The starting design is a 67-residue minibinder modelled against the MATH domain of the Arabidopsis thaliana protein At3g58400. All structures and effects described here are predictions, and none has been checked by experiment.

Target sequence: RSRSQNLITEMILLLRVSLHPFVVDGCKWCLTAYPKGYNFIGYLSLYLEVADNGSLPFGWRRHARYTLTLVNQNSKKSFQPNEVQEWFDDSIKWGCPSMFPLNEIHAKDSGFLVNGELKIVAEI

Starting design: MPEPALPPDDELNDDFEPISLEEAERIARRYGLRPLRAYRMPDGELLFIVERRVGNETYPLVVRIRE

In silico complex, binder last:
Amino acid sequence: RSRSQNLITEMILLLRVSLHPFVVDGCKWCLTAYPKGYNFIGYLSLYLEVADNGSLPFGWRRHARYTLTLVNQNSKKSFQPNEVQEWFDDSIKWGCPSMFPLNEIHAKDSGFLVNGELKIVAEI
Amino acid sequence: MPEPALPPDDELNDDFEPISLEEAERIARRYGLRPLRAYRMPDGELLFIVERRVGNETYPLVVRIRE
């Protein structure tokens, strides 16, 4: 299983952030974060999708077993929902619309936001 | 054993418009999903809050479906 680490640098001012694509098992993946929330007021949202899917053959599908981790950068407990297995295609993105409360991310000394950055790890 | 919390509907983005459960089930059937709620987002995509079974437990998962 391949591991990828992604950082969201000073992105609390942005509505939507797409992280640099990464390759696992010959497939290009992209994480998208909503640092100010999107689906639910006050929550970080994260989504995983196959990148550049418009260039893939008609009818393509990709199965993936993945985890997403919001990393605590100050030696406290990170947050990682249970591993998910799902099929991706050109119509479906999978993720966490309410990954973690923003007020807890921004709390003093919480450990999640350091130097204006969040750290998110995807493992596929 | 943390699971992402599913916030109350009053914390949902105000720009999302609910779609009927009947319509949500019709759309989600082609993907094998069991929707609890669904919404039309301003960008034209649909947001589904779905029920999934993992072992003996049921989890709400949210899926964006482009249509």
């Amino acid at each position: 299983r391949s591991r990828s680490q992604n950082l969201i640098t000073e992105m609390i001012l942005l509505l939507r952030v797409s992280l640099h694509p990464f390759v696992v098992d010959g497939c290009k993946w992209c994480l998208t974060a909503y640092p100010k929330g999107y689906n639910f007021i006050g929550y970080l949202s994260l989504y995983l999708e196959v990148a550049d899917n418009g260039s893939l053959p008609f009818g393509w599908r990709r199965h993936a077993r993945y985890t997403l981790t919001l990393v605590n950068q100050n030696s406290k407990k990170s947050f990682q929902p249970n591993e998910v297995q799902e099929w991706f295609d050109d119509s479906i993105k999978w993720g966490c619309p309410s990954m973690f409360p923003l007020n807890e991310i921004h709390a003093k000394d919480s450990g999640f936001l350091v130097n204006g950055e969040l750290k998110i790890v995807a493992e596929i | 054993m943390p699971e992402p919390a599913l916030p109350p509907d009053d914390e949902l983005n105000d720009d999302f418009e609910p779609i009927s459960l009947e319509e949500a089930e019709r759309i989600a059937r082609r993907y094998g999903l069991r929707p609890l709620r669904a919404y039309r987002m301003p960008d034209g995509e649909l947001l589904f809050i779905v029920e999934r079974r993992v072992g003996n437990e049921t989890y709400p998962l949210v899926v964006r479906i482009r249509e």

The binder's third strand runs alongside a target strand, with backbone hydrogen bonds from binder R64 and R66 to target K93 and S91. Nearby, binder Y31, L33, L61 and V63 cover target I92 and W94. A long N-terminal loop drapes over target F40 and bonds to the backbone on either side of it. Each candidate is compared with the parent sequence, the best design up to that point. Replacements are always in the binder, and the residues they contact belong to the target.

The first candidate changes E to I at position 11, a loop residue whose backbone bonds to that of I41. The replacement is predicted to be harmful, and the model cannot place the binder reliably. A backbone bond does not explain a side-chain preference, although a branched, nonpolar residue may suit this loop poorly.

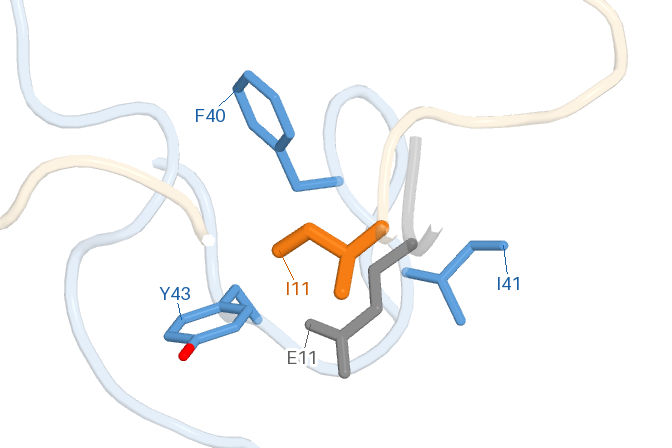
E to I at position 11, with the old side chain in gray, the new one in orange, and target F40, I41 and Y43 in blue. Here and below, any dashes link polar atoms that lie close in one sampled model; the text goes by what most predictions agree on, which may be fewer bonds.

In the third strand, R to I at position 64 removes an arginine that hydrogen-bonds to Y34, rests on Y47 and lies close to the positive charge of K93. This candidate is more likely to bind, by the model, and becomes the parent sequence. Isoleucine keeps the backbone bond and packs against Y47 and K93. Relief of charge repulsion probably outweighs the lost bond to Y34.

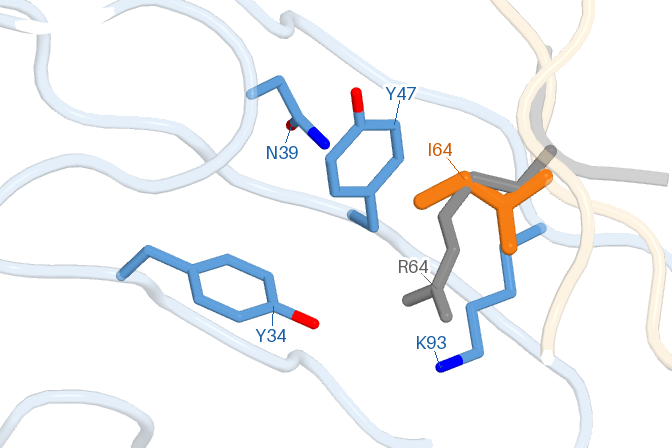
R to I at position 64, beside target Y34, N39, Y47 and K93.

The next candidate combines N to S at position 13 with I to E at position 64. The asparagine bonds to the backbones of Y38 and N39, while the isoleucine lies against Y47 and K93. The pair is computed to be unfavorable. Glutamate gains a salt bridge to K93 and a hydrogen bond to N39, but serine loses the bond to Y38. That loss, or the cost of partly burying a charge, could be responsible.

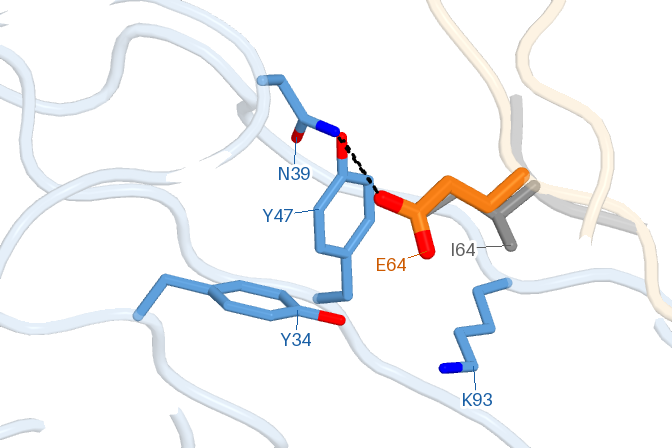
I to E at position 64, with target Y34, N39, Y47 and K93.

V to L at position 62 and I to W at position 64 enlarge two strand residues, the first touching P97 and the second Y47 and K93. By the model, binding becomes far less likely. No dependable pose emerges, perhaps because extra bulk on this face keeps the strands from pairing.

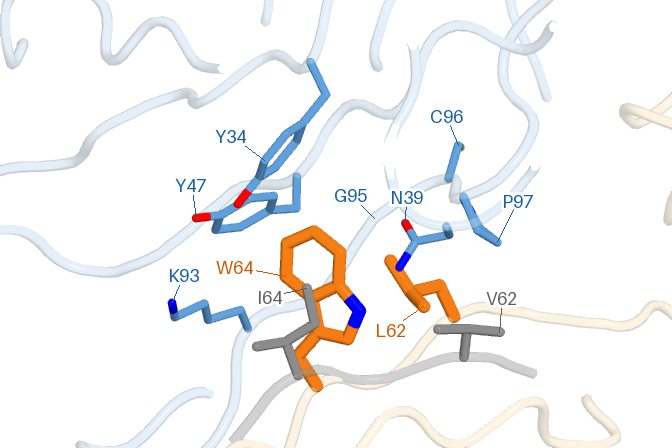
V to L at position 62 and I to W at position 64, near target Y47, K93 and P97.

Three replacements come together: P to Y at position 7, R to H at position 30, and I to S at position 65. The proline nestles among F40, Y43 and S98, the helix arginine grazes D89 and S91, and the isoleucine contacts I92. The set is predicted to be harmful. Tyrosine trades Y43 for P97, histidine only brushes D89, and serine gives up I92, so poorer nonpolar packing is a plausible cause.

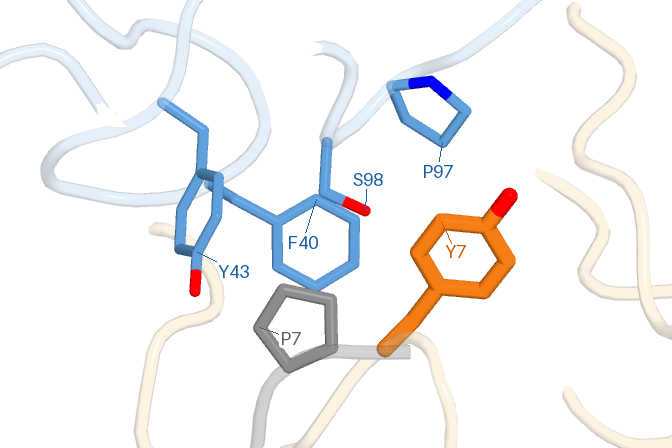
P to Y at position 7, among target F40, Y43, P97 and S98.

E to F at position 3 alters a loop residue with no persistent contact in the parent sequence, and L to A at position 61 shortens a strand residue that skims E86 and W94. The result is computed to be favorable, and both replacements are carried forward. Phenylalanine settles on P81, V84 and C96, while alanine makes no lasting contact. The new hydrophobic packing may explain the gain, though neither replacement is tested alone.

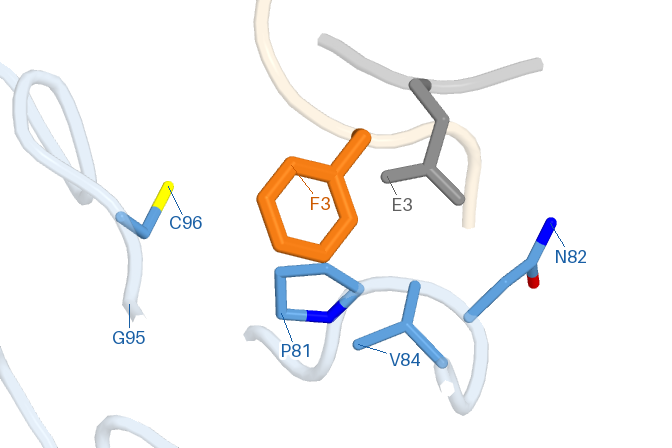
E to F at position 3 near target P81, V84 and C96, with the old binder laid onto the new pose.

Another candidate carries P to A at position 4, D to L at position 43, and E to K at position 45. The proline contacts F79, P81, C96 and S98, the aspartate lightly touches R16 and Y38, and the glutamate forms a salt bridge with K93. The combination is predicted to be very harmful, leaving the binder without a reliable placement. Lysine would turn attraction to K93 into repulsion, and alanine may loosen the loop.

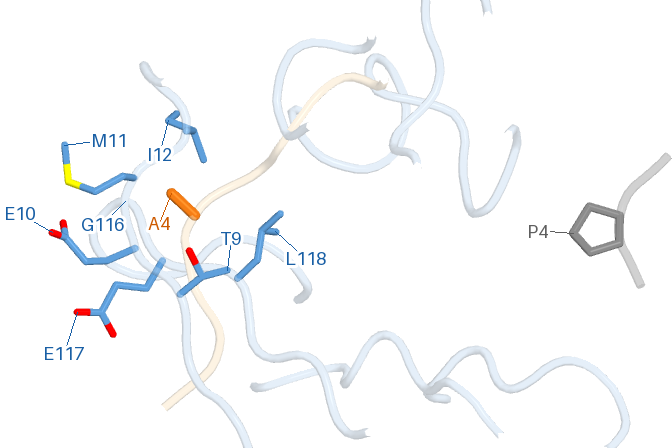
P to A at position 4, with the variant laid onto the earlier pose and target T9 to I12 and G116 to L118 drawn.

P to I at position 7, V to E at position 62, and I to Y at position 64 alter the contacts with the F40 patch, with P97, and with Y47 and K93, respectively. This candidate is much less likely to bind, by the model. Its pose is too uncertain to interpret, but a charge and a large ring may both fit badly along the paired strand.

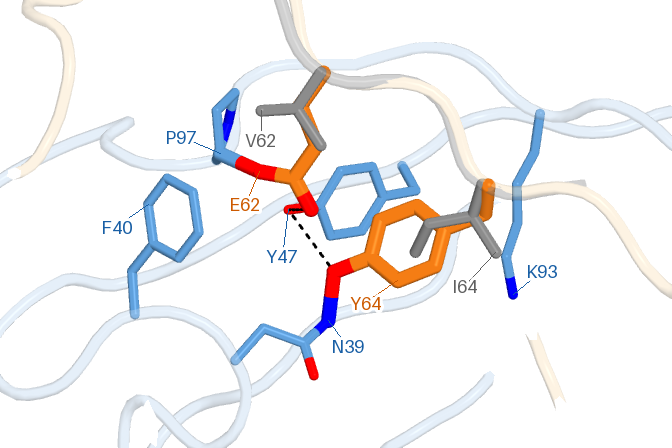
V to E at position 62 and I to Y at position 64, near target Y47, K93 and P97.

The following candidate has E to W at position 11, L to V at position 33, and I to D at position 64. The original residues meet the I41 backbone, W94, and the Y47 and K93 pair, respectively. Together the replacements are computed to be unfavorable. Tryptophan and valine preserve their predecessors' contacts, whereas aspartate forms a salt bridge with K93 but no longer reaches Y47. Charge pairing may be a poor substitute for covering that ring.

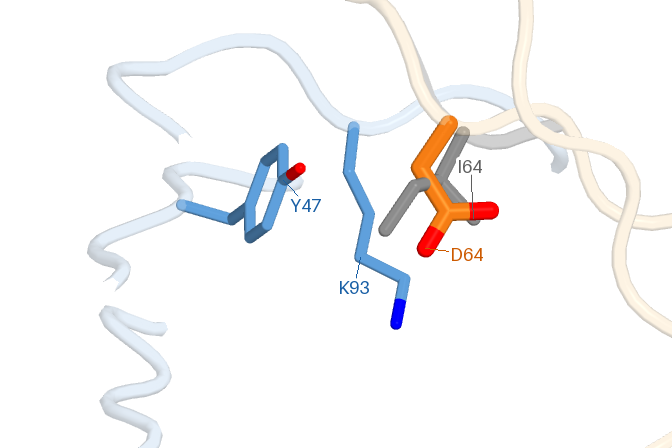
I to D at position 64, beside target Y47 and K93.

L to I at position 6 accompanies N to E at position 13 and I to R at position 64. The leucine brushes F40, P97 and S98, the asparagine bonds to Y38 and N39, and the isoleucine covers Y47 and K93. The predicted effect is strongly harmful. The new isoleucine remains peripheral, glutamate loses the Y38 bond, and arginine regains Y34 while returning a positive charge to the vicinity of K93. The lost bond and the repulsion may both contribute.

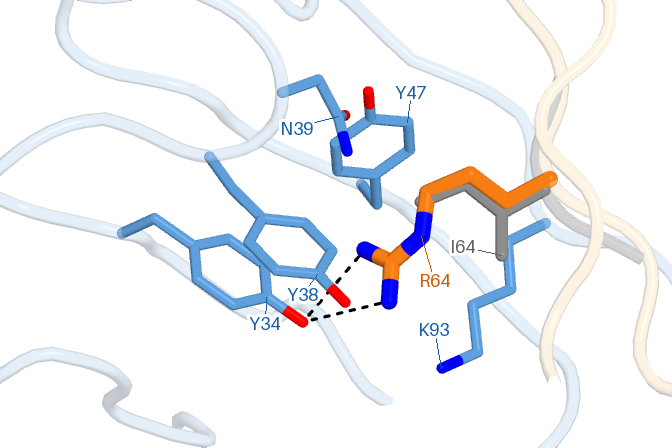
I to R at position 64, with target Y34, Y38, Y47 and K93.

Taken alone, L to I at position 6 changes only that glancing contact with F40, P97 and S98. It is predicted to be harmless but no improvement, so the parent sequence stands. Isoleucine now leans on F40. Its neutrality suggests that the preceding penalty comes from position 13, position 64 or both.

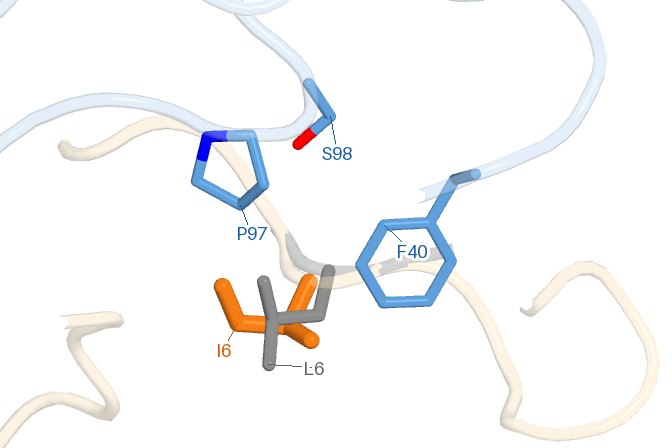
L to I at position 6, near target F40, P97 and S98.

L to Y at position 12 and M to G at position 41 affect a loop residue on F40 and a first-strand residue on Y38. The model makes this candidate less likely to bind. Tyrosine keeps F40 and adds a hydrogen bond to N39, but glycine loses Y38, and binder F16 and Y31 also shed contacts. Removing the methionine may cost both packing and strand stability, although the tyrosine could share the blame.

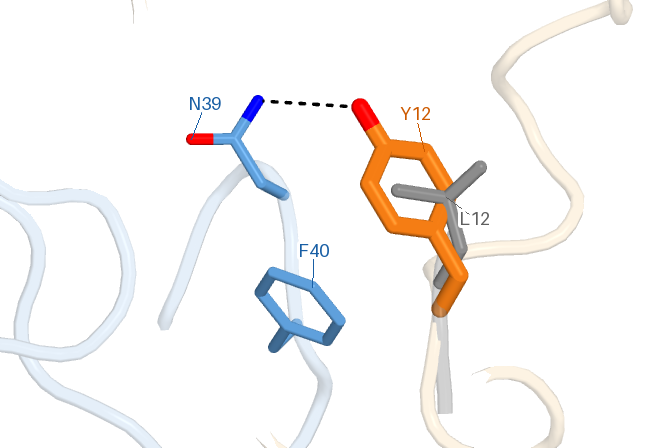
L to Y at position 12, beside target N39 and F40.

I to L at position 64 changes only the branching of the side chain against Y47 and K93. It is predicted to be helpful, and leucine enters the parent sequence. Its partners are unchanged, while binder V50 gains W94 and binder F3 loses P81 and C96. These contacts offer no clear explanation for the gain.

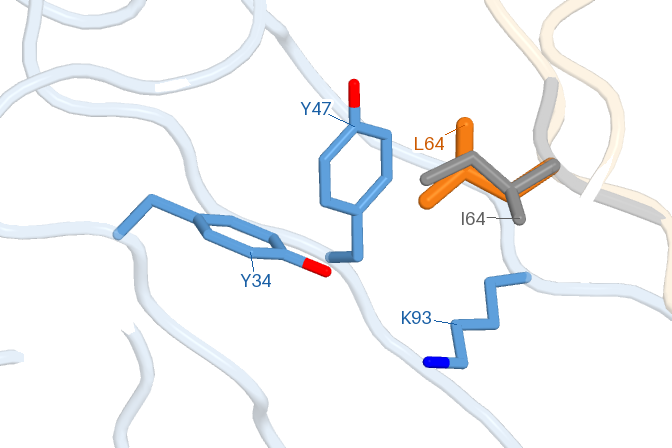
I to L at position 64, with target Y34, Y47 and K93.

L to R at position 64 exchanges that leucine on Y47 and K93 for the starting residue. This single replacement is computed to be highly unfavorable. Arginine retains both partners and adds packing and a hydrogen bond with Y34, which suggests that the like charge beside K93 costs more than those contacts return.

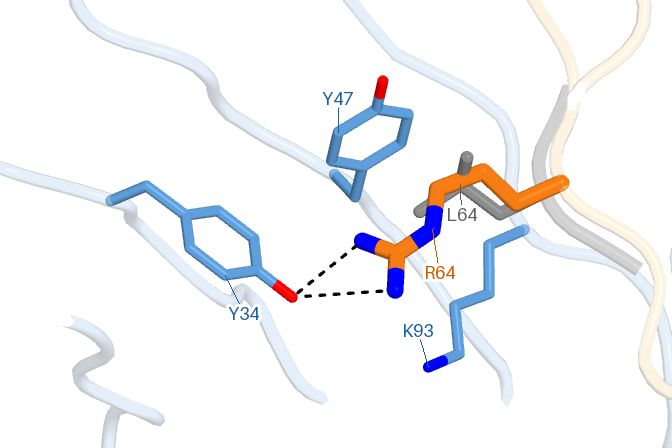
L to R at position 64, with target Y34, Y47 and K93.

L to F at position 64 puts an aromatic ring where leucine meets Y47 and K93. Binding is far less likely, by the model. Phenylalanine keeps these contacts and reaches N39. Elsewhere, binder F3 recovers P81 and C96, but binder L6 and V50 lose P97 and W94. The contacts are inconclusive, though the ring may be too large to fit without shifting the interface.

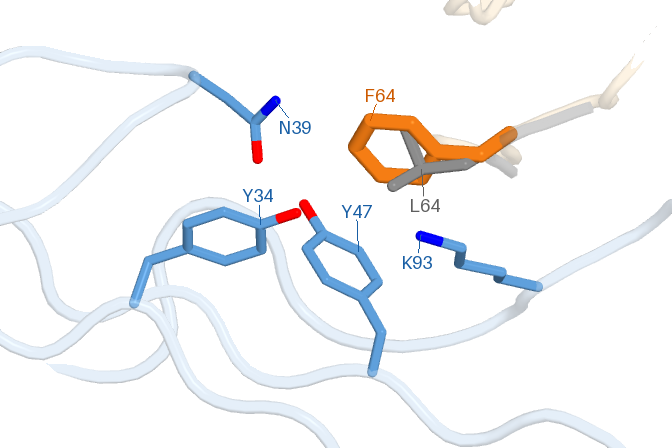
L to F at position 64, among target Y34, N39, Y47 and K93.

L to I at position 12, V to L at position 63, and L to I at position 64 exchange aliphatic residues lying on F40, on I92 and W94, and on Y47 and K93. The set is computed to be favorable and is kept. Each position retains its partners, and binder V62 gains a backbone hydrogen bond with G95, extending the strand pairing. Since leucine outranks isoleucine at position 64 in isolation, the benefit probably involves the other replacements or the combination.

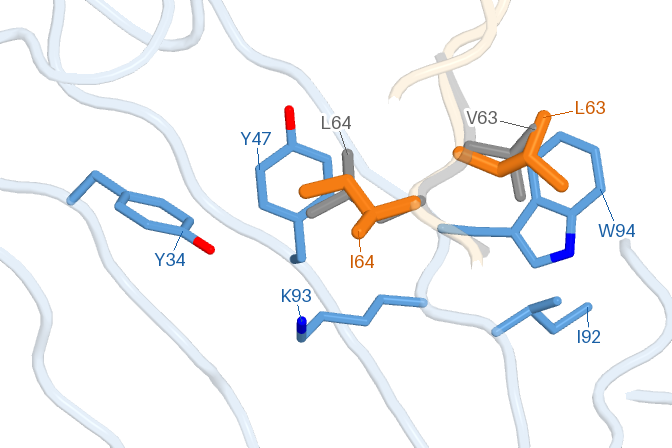
V to L at position 63 and L to I at position 64, near target Y47, I92, K93 and W94.

This candidate is the best overall and, by the model, is far more likely to bind than the starting design, with a confidently predicted interface. It differs from the start in carrying F3, I12, A61, L63 and I64.

Final design: MPFPALPPDDEINDDFEPISLEEAERIARRYGLRPLRAYRMPDGELLFIVERRVGNETYPAVLIIRE

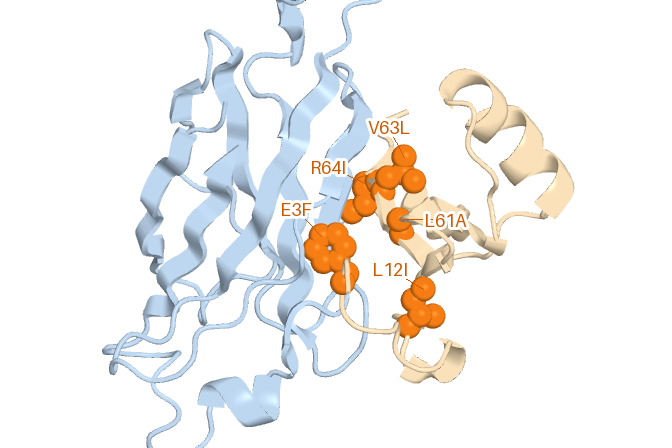
The whole final complex, with the target in pale blue, the binder in pale orange, and side chains that differ from the start as orange spheres.

The predictions favor a binder whose positions 62, 64 and 66 pair with the backbone of target G95, K93 and S91. The clearest preference is at position 64, for leucine or isoleucine against Y47 and K93. Arginine and phenylalanine are strongly disfavored there, and acidic or other aromatic residues appear only in unfavorable combinations. Beside it, the best design has valine at position 62, leucine at position 63 over I92 and W94, and acidic residues at positions 43 and 45 facing target R16, the latter also reaching K93.

Around target Y38 to Y43, the predictions favor keeping binder P7, E11, N13 and M41, with an aliphatic residue at position 12, although only E11 is tested alone. Phenylalanine at position 3 is favored together with alanine at position 61, but its packing does not persist in the final complex. Overall, this target is predicted to prefer intact backbone pairing and moderately sized nonpolar side chains, without added bulk or positive charge beside K93.